User: The target is a cupin from Alphaproteobacteria: MNTDAFQKAAEAEGYKIDEPNSLSPNKHNAEHTHPFDAMVMVLEGEITIGCAGEDTTYGPGDSCTMAAETPHTETVGSEGVTLLVARR

The starting binder is a nanobody, numbered sequentially along its chain: EVQLVESGGGLVQPGGSLRLSCTTSTSLSSINVIGWYRQAPGKQRELVASIVITGRPFYADSMKGRFTISRDNARNTVFLEMNNLTTEDTAVYYCNARVLRNIFDITQYWGQGTQVTVSS

This is the structural model for those sequences.
């Protein structure tokens, strides 16, 4: 999995990239917000993000951006998910 | 709260090997990422290796091929095997655990550290 483009884009936009993180299989996180802008790239597994009434499933190589204070839900796939997070 | 206890540090000659252990107060299945950082005198703390809850390891580029991280879930213990050590590996090594409530809500826990000294 090549993460160079994600990392360069995040750094160009002033994000700080965390070390890789993982969430447990089948974890569901109810609607919440965060006070920072975020970018996320999936390395392994899947995660479904619900926002504004729409669910989108992200798998390896997929990325997304979430602005600060955007309500969303998270549902982790049956194999868990491993991902990179950048925040500013 | 997660408590982390490191062991296995000590004095070793260049070219030698050590195995560090980190024992956790909670099940490893409740910890999203666990691993090792090190801090040499006058330097910033840096990642050495980590292992995520699904079992995938990650290594800092400078550690390639010399260090191996592993875990024993039954013993709530994570190991760092360090081979072919040089004086540049001298540092305090810290166990670190990350617990995630969600993608963005992270709590970190640190051990007290164990000294590794590589010297002739």
């Amino acid at each position: 999995m090549n993460t160079d483009a994600f990392q360069k884009a995040a750094e160009a936009e002033g994000y700080k990239i965390d070390e890789p993180n993982s969430l447990s299989p089948n974890k569901h996180n109810a609607e919440h917000t965060h006070p920072f802008d975020a970018m996320v790239m999936v390395l392994e597994g899947e995660i479904t993000i619900g926002c504004a009434g729409e669910d989108t499933t992200y798998g390896p190589g997929d990325s997304c951006t979430m602005a600060a204070e955007t309500p969303h839900t998270e549902t982790v796939g049956s194999e868990g998910v491993t991902l990179l997070v950048a925040r500013r | 709260e997660v408590q982390l206890v490191e062991s296995g540090g000590g004095l070793v000659q260049p070219g030698g090997s050590l195995r560090l252990s980190c024992t956790t107060s909670t099940s490893l299945s409740s910890i999203n990422v666990i691993g090792w950082y090190r801090q040499a005198p006058g330097k910033q703390r840096e990642l050495v290796a980590s292992i995520v809850i699904t079992g995938r390891p990650f290594y800092a580029d400078s550690m390639k091929g010399r260090f191996t991280i592993s875990r024993d879930n039954a013993r709530n213990t994570v190991f760092l095997e360090m081979n072919n050590l040089t004086t540049e590996d001298t540092a305090v090594y810290y166990c670190n655990a990350r617990v995630l409530r969600n993608i963005f809500d992270i709590t970190q826990y640190w051990g007290q550290g164990t000294q590794v000294t590589v010297s002739s």

Where does it sit?

Expert: The site is mostly strands, with adjoining loops. The binder's CDR1 and CDR2 lie by target N21 and S22, with CDR2 extending to L43, E44 and T82. CDR3 sets I103 and F104 into a largely hydrophobic patch that includes target F36, I47, L83 and V85. All structures and binding outcomes here come from a prediction model, and none is measured.

User: What does F58S/L100Y/R101S do?

Expert: Computed binding goes down sharply. Binder F58 originally rests against target P20, L43 and T82, L100 against N21 and L23, and R101's backbone hydrogen-bonds to target K27. The mutant has no reliable pose, though serine would plausibly leave the ring's space empty.

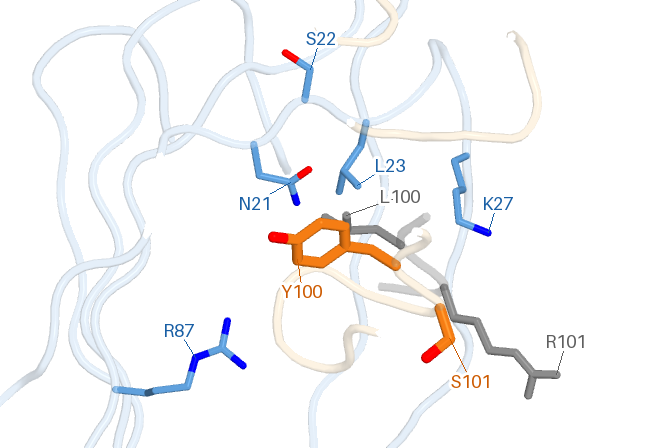
L100Y and R101S near target N21, L23 and K27, with old side chains gray, new ones orange and target residues blue. In every panel, a dashed line is a polar contact in that particular model; the text counts only contacts that most of the models share.

User: And V52H/R56Y/N102R?

Expert: Computed binding falls far. In the start, V52 touches target S22, R56 forms a salt bridge with target E44, and N102 meets target N29 and H32. Tyrosine cannot keep that charge pair, but without a dependable pose the cause stays open.

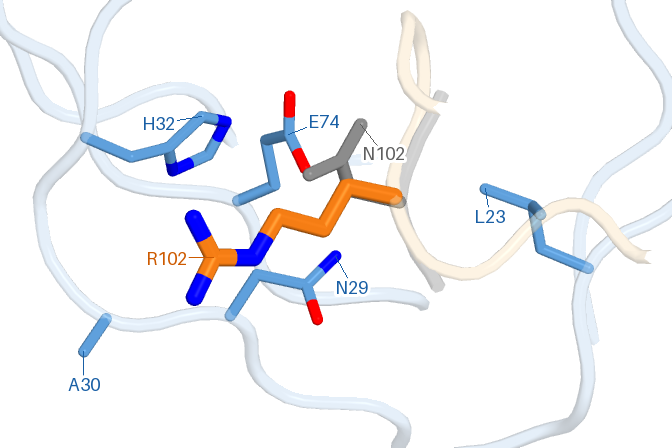
N102R near target N29 and H32.

User: What about V52K/R56D/R98E?

Expert: Computed binding drops steeply, leaving the placement uncertain. In CDR3, R98 normally hydrogen-bonds to target N21 and the backbone of E19 and P20. Acids at binder 56 and 98 would face target E44 and E19, so repulsion is plausible.

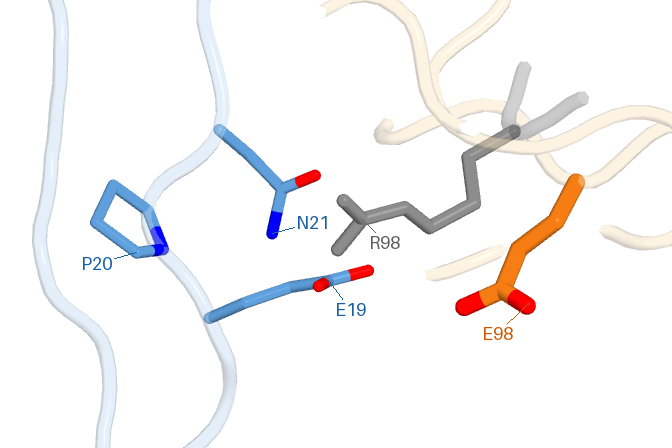
R98E near target E19, P20 and N21.

User: How does N32E/T54H/F104L fare?

Expert: Computed binding goes far down, with no trustworthy pose. Binder N32 hydrogen-bonds to the target's S22 backbone, T54 only grazes the surface, and F104 fills a pocket including target H34, F36, A38 and V85. Leucine may fill it less well.

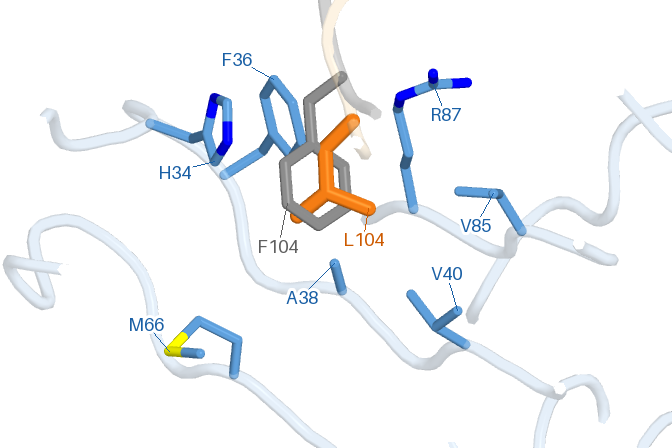
F104L among target H34, F36, A38 and V85.

User: And V52I/R56K/F104S?

Expert: There is a large fall in computed binding. I52 still touches target S22, and K56 keeps the salt bridge to target E44. S104 reaches only target H34 and F36, losing the rest of the pocket and the backbone bond to R87, which makes it the likeliest cause.

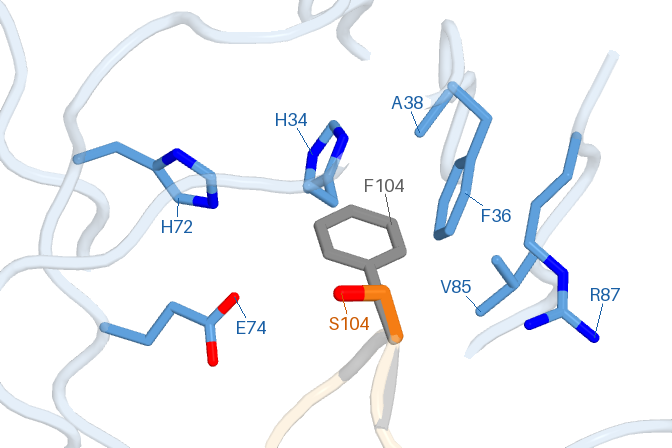
F104S near target H34, F36 and V85.

User: What happens with just V52H/N102R?

Expert: Computed binding again goes down heavily, even with R56 intact. Larger side chains replace those beside target S22 and target N29 and H32, but no credible pose shows how they fit.

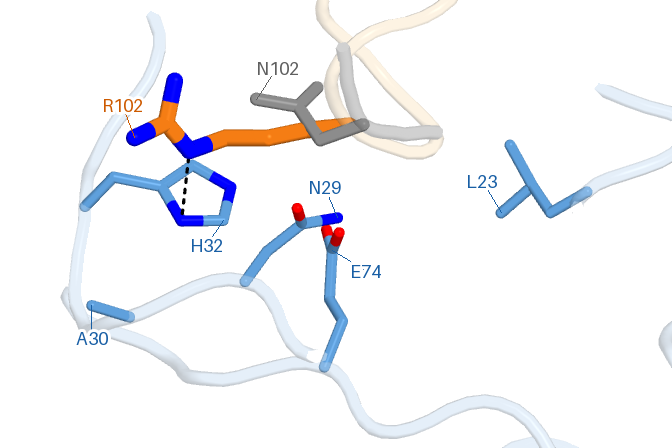
N102R beside target L23, N29 and H32.

User: What about I53L/F58S/L100F?

Expert: Computed binding sinks a long way, and the pose is unresolved. The changes affect I53's contact with target S22, F58's with target P20, L43 and T82, and L100's with target N21 and L23. Losing one ring or crowding in another could each matter.

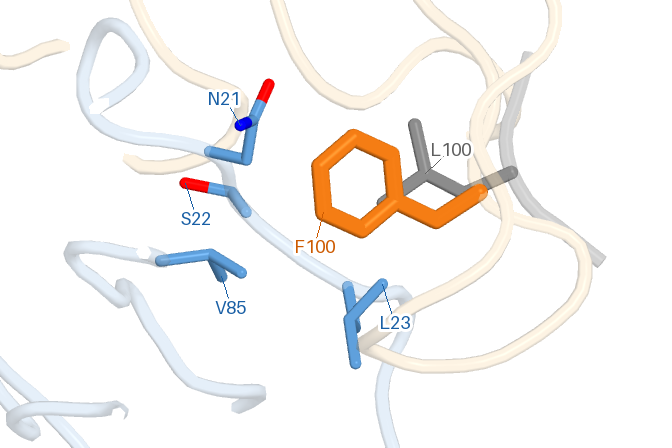
L100F near target N21 and L23.

User: And V52T/I106V/Q108E?

Expert: Computed binding holds about level, so the start remains the running best. Threonine, shaped like valine, keeps the contact with target S22. In CDR3, position 106 only brushes the target before and after, and 108 makes no lasting contact.

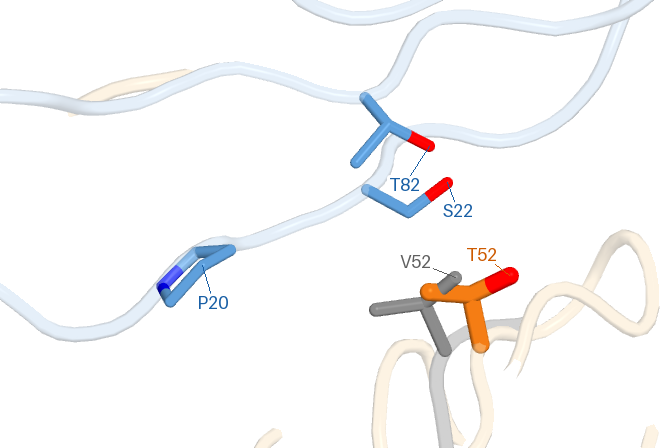
V52T near target P20, S22 and T82.

User: What does I53R/R56G/I106S do?

Expert: Computed binding goes down greatly. The mutant puts a charge where I53 touches target S22, removes the salt bridge to target E44 and shrinks the peripheral I106. No firm pose separates these effects.

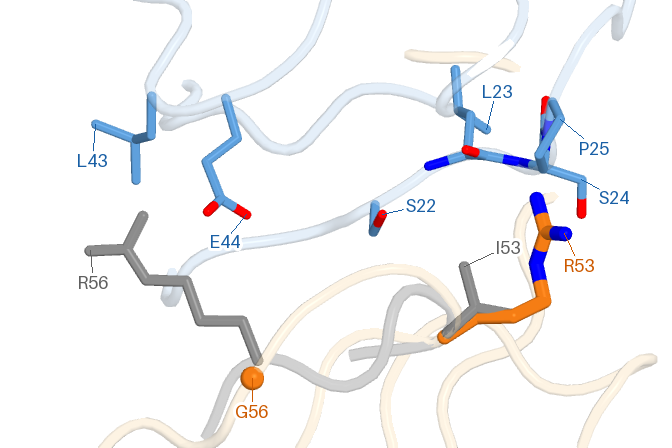
I53R and R56G, laid onto the earlier design's pose, near target S22 and E44.

User: How about V52L/I53Q/R101G?

Expert: Computed binding drops sharply, without a settled pose. Both CDR2 residues touching target S22 change shape, which may spoil the fit. Glycine could in principle keep R101's backbone bond to target K27.

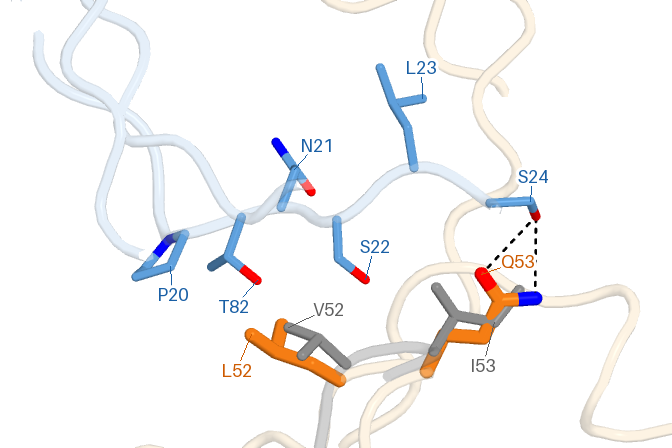
V52L and I53Q around target S22.

User: And V52I/R101T/I106A?

Expert: Computed binding goes far down. I52 keeps target S22, and T101's backbone bonds to target N29 as well as K27. A106 loses its faint contacts, and binder F58 leaves target L43. These modest shifts do not explain so large a fall.

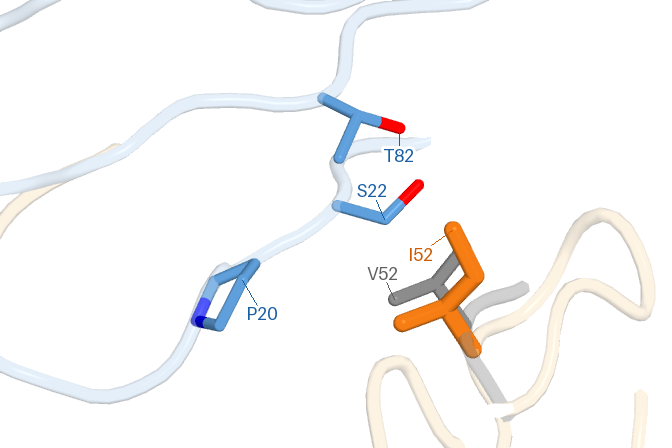
V52I beside target P20, S22 and T82.

User: What about V52H/V99F/R101G?

Expert: Computed binding goes up, making this the running best. Where valine touches only target S22, H52 lies along P20, N21 and S22 and hydrogen-bonds to S22. G101's backbone bonds to target K27 and N29, while position 99 still has no steady contact. Framework Y37 gains a hydrogen bond to target E19, although R98 loses its bonds to the target backbone. Histidine's polar ring seems to suit this strand, but earlier mutants containing it fall, so its partners matter.

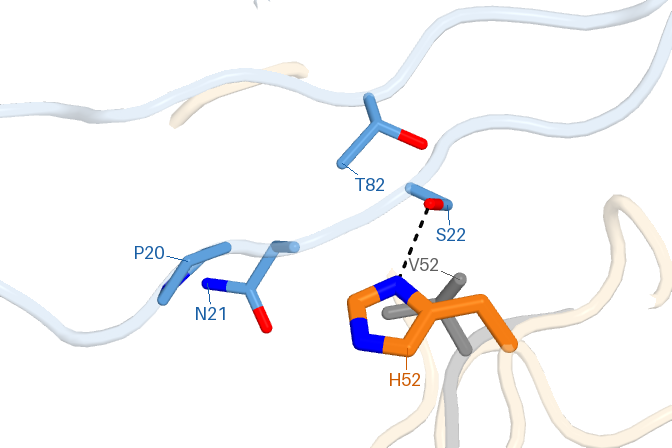
V52H against target P20, N21 and S22.

User: On that background, what does T54S/R56Y/L100I do?

Expert: Computed binding goes down steeply. S54 trades contact with target G80 for a hydrogen bond to T82. Y56 swaps the salt bridge to target E44 for packing against L43, E44 and T82, and I100 keeps target N21 and L23. Binder Y37, I53 and F58 each lose some packing, but no single cause stands out.

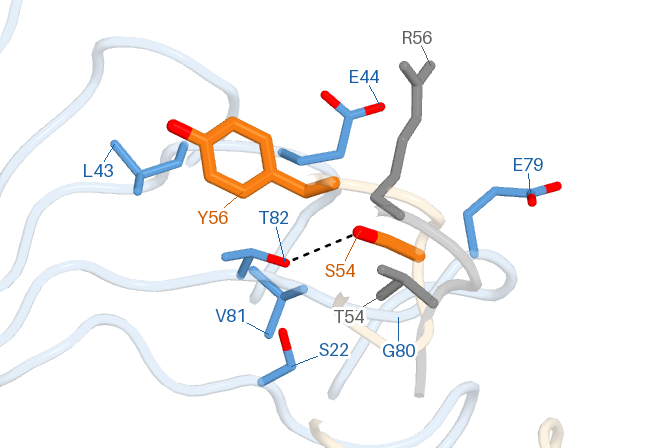
T54S and R56Y near target L43, E44 and T82.

User: And G55P/N102R?

Expert: Computed binding rises, and this becomes the running best. Proline reaches target E79 where glycine has no steady contact, and neighbouring T54 gains target V81 and a hydrogen bond to T82. R102 meets target N29 and H32 as asparagine does, while G101 loses its bond to target K27. Proline may stiffen CDR2 helpfully, though neither change is tested alone. H52 and R102, unfavorable together on the starting design, work in this setting.

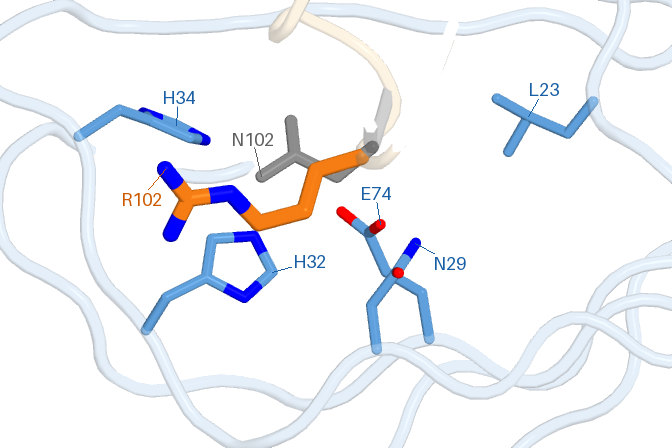
N102R near target N29, H32 and H34.

User: What about N32R/T54L/G101D?

Expert: Computed binding falls heavily, with no reliable pose. In the running best, N32 hydrogen-bonds to target S22 and S24, T54 to target T82, and G101's backbone to target N29. Leucine lacks threonine's hydroxyl, and arginine may be too long to replace N32.

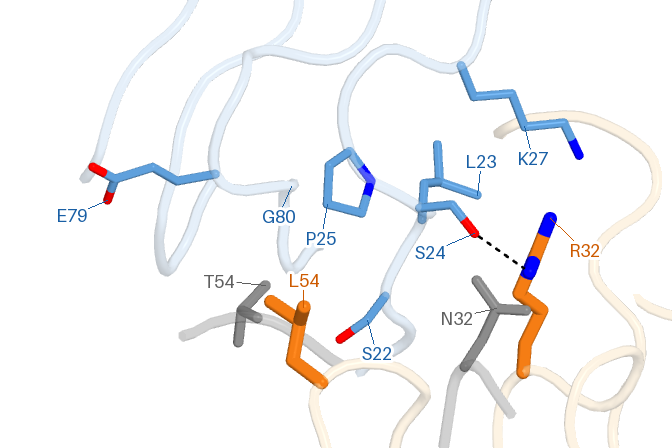
T54L and N32R near target S22, S24, E79 and G80.

User: How does P55F/R102P/I103V fare?

Expert: Computed binding goes down a great deal. F55 loses target E79, while P102 still touches target N29 and bonds to H32 through its backbone. V103 leaves target I47, E74 and L83 for H32 and H34, losing the backbone bond to E74. Proline or the shorter valine may be shifting CDR3 off its hydrophobic seat.

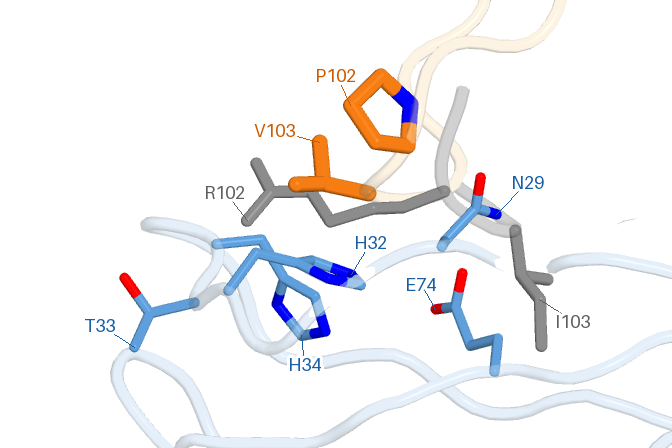
I103V and R102P near target H32, H34 and E74, with the old binder laid onto the new pose.

User: And N32Y/L100S/F104I?

Expert: The drop in computed binding is large, and the pose is uncertain. The mutant replaces N32's hydrogen-bonding amide, shrinks L100 beside target N21 and L23, and takes F104's ring away from target F36, A38, V85 and R87. Any of these could contribute.

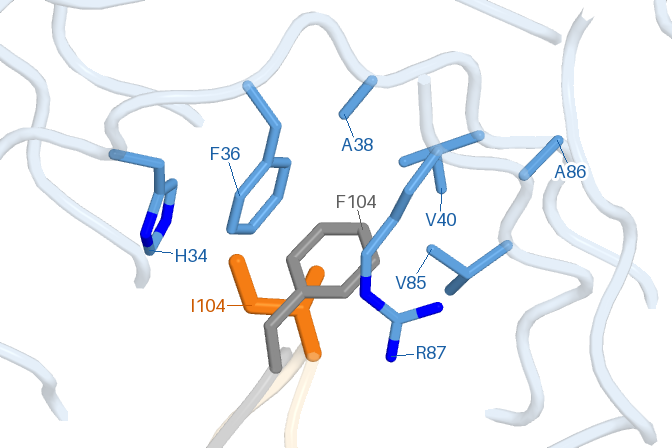
F104I among target F36, A38, V85 and R87.

User: What does H52F/G101E/R102N do?

Expert: Computed binding goes down, plainly but not drastically. F52 covers histidine's contacts and target T82, but cannot hydrogen-bond to S22. E101 exchanges the backbone bond to target N29 for a salt bridge with K27, and N102 only skims target L23 and N29. Binder I103 also loses target I47 and its bond to E74. The new charge pair apparently cannot offset these losses.

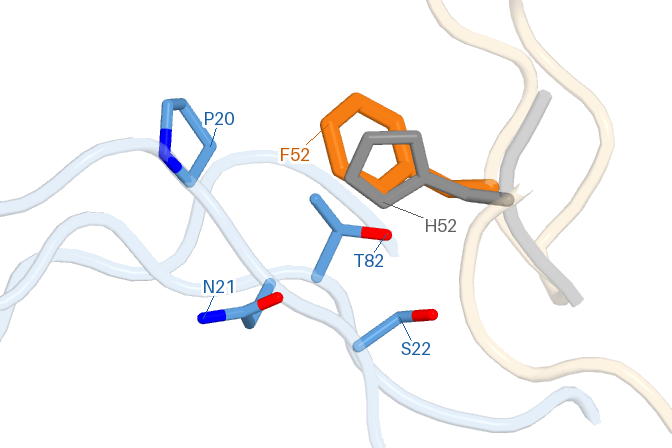
H52F beside target P20, N21, S22 and T82.

User: And R56Y/P57I/Q108E?

Expert: Computed binding goes up, giving a new running best. Y56 gives up the salt bridge to target E44 and lies against P20, L43 and T82, the patch F58 covers in the start. Positions 57 and 108 make no steady contact before or after, while P55 gains target E44 and F104 regains target H34. The ring probably suits this partly nonpolar surface, though R56Y also appears in mutants that fall, so it may need P55 or I57 beside it.

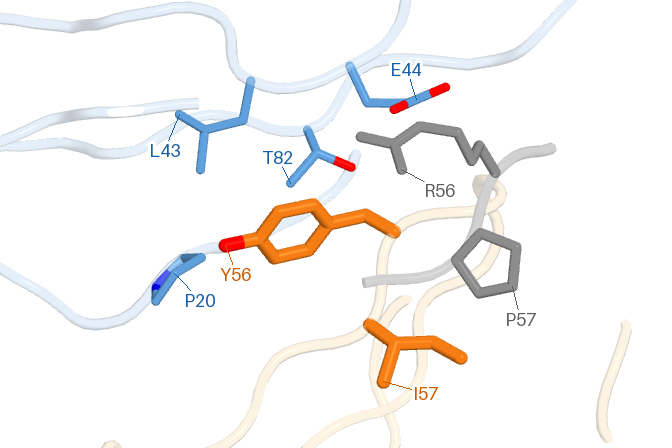
R56Y and P57I near target P20, L43, E44 and T82, with the old binder laid onto the new pose.

User: Which design is best overall?

Expert: That mutant, which carries V52H/G55P/R56Y/P57I/V99F/R101G/N102R/Q108E. Its computed binding is far above the start's, and its interface is predicted with confidence: EVQLVESGGGLVQPGGSLRLSCTTSTSLSSINVIGWYRQAPGKQRELVASIHITPYIFYADSMKGRFTISRDNARNTVFLEMNNLTTEDTAVYYCNARFLGRIFDITEYWGQGTQVTVSS

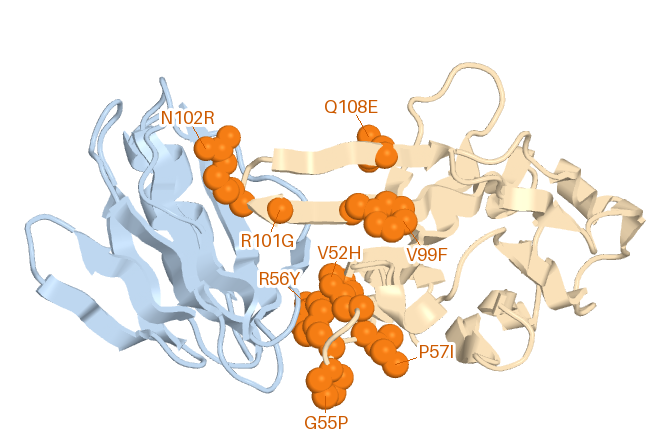
The whole final complex, with the target pale blue, the binder pale orange and side chains that differ from the start as orange spheres.

User: What does this target want from a binder?

Expert: The predictions favor a hydrophobic CDR3 anchor: F104's ring among target H34, F36, A38, V85 and R87, I103 against target I47, E74 and L83, and L100 against target N21 and L23. Nearby, G101 offers a backbone bond to target N29, and R102 lies along target N29 and H32.

Along target E19 to S24, they favor hydrogen-bonding side chains: binder N32 and H52 toward S22, Y37 toward E19, and R98 toward N21 with a salt bridge to E19. In CDR2, they favor I53 against target S24 and P25, T54's hydroxyl toward target T82, and P55 followed by an aromatic Y56 over target P20, L43 and T82.

They argue against shrinking 103 or 104, replacing L100, enlarging 32 or 54, and placing acids at 56 or 98. Every mutant combines changes, so these preferences are inferences, and those at 52, 56 and 102 depend on the rest of the binder.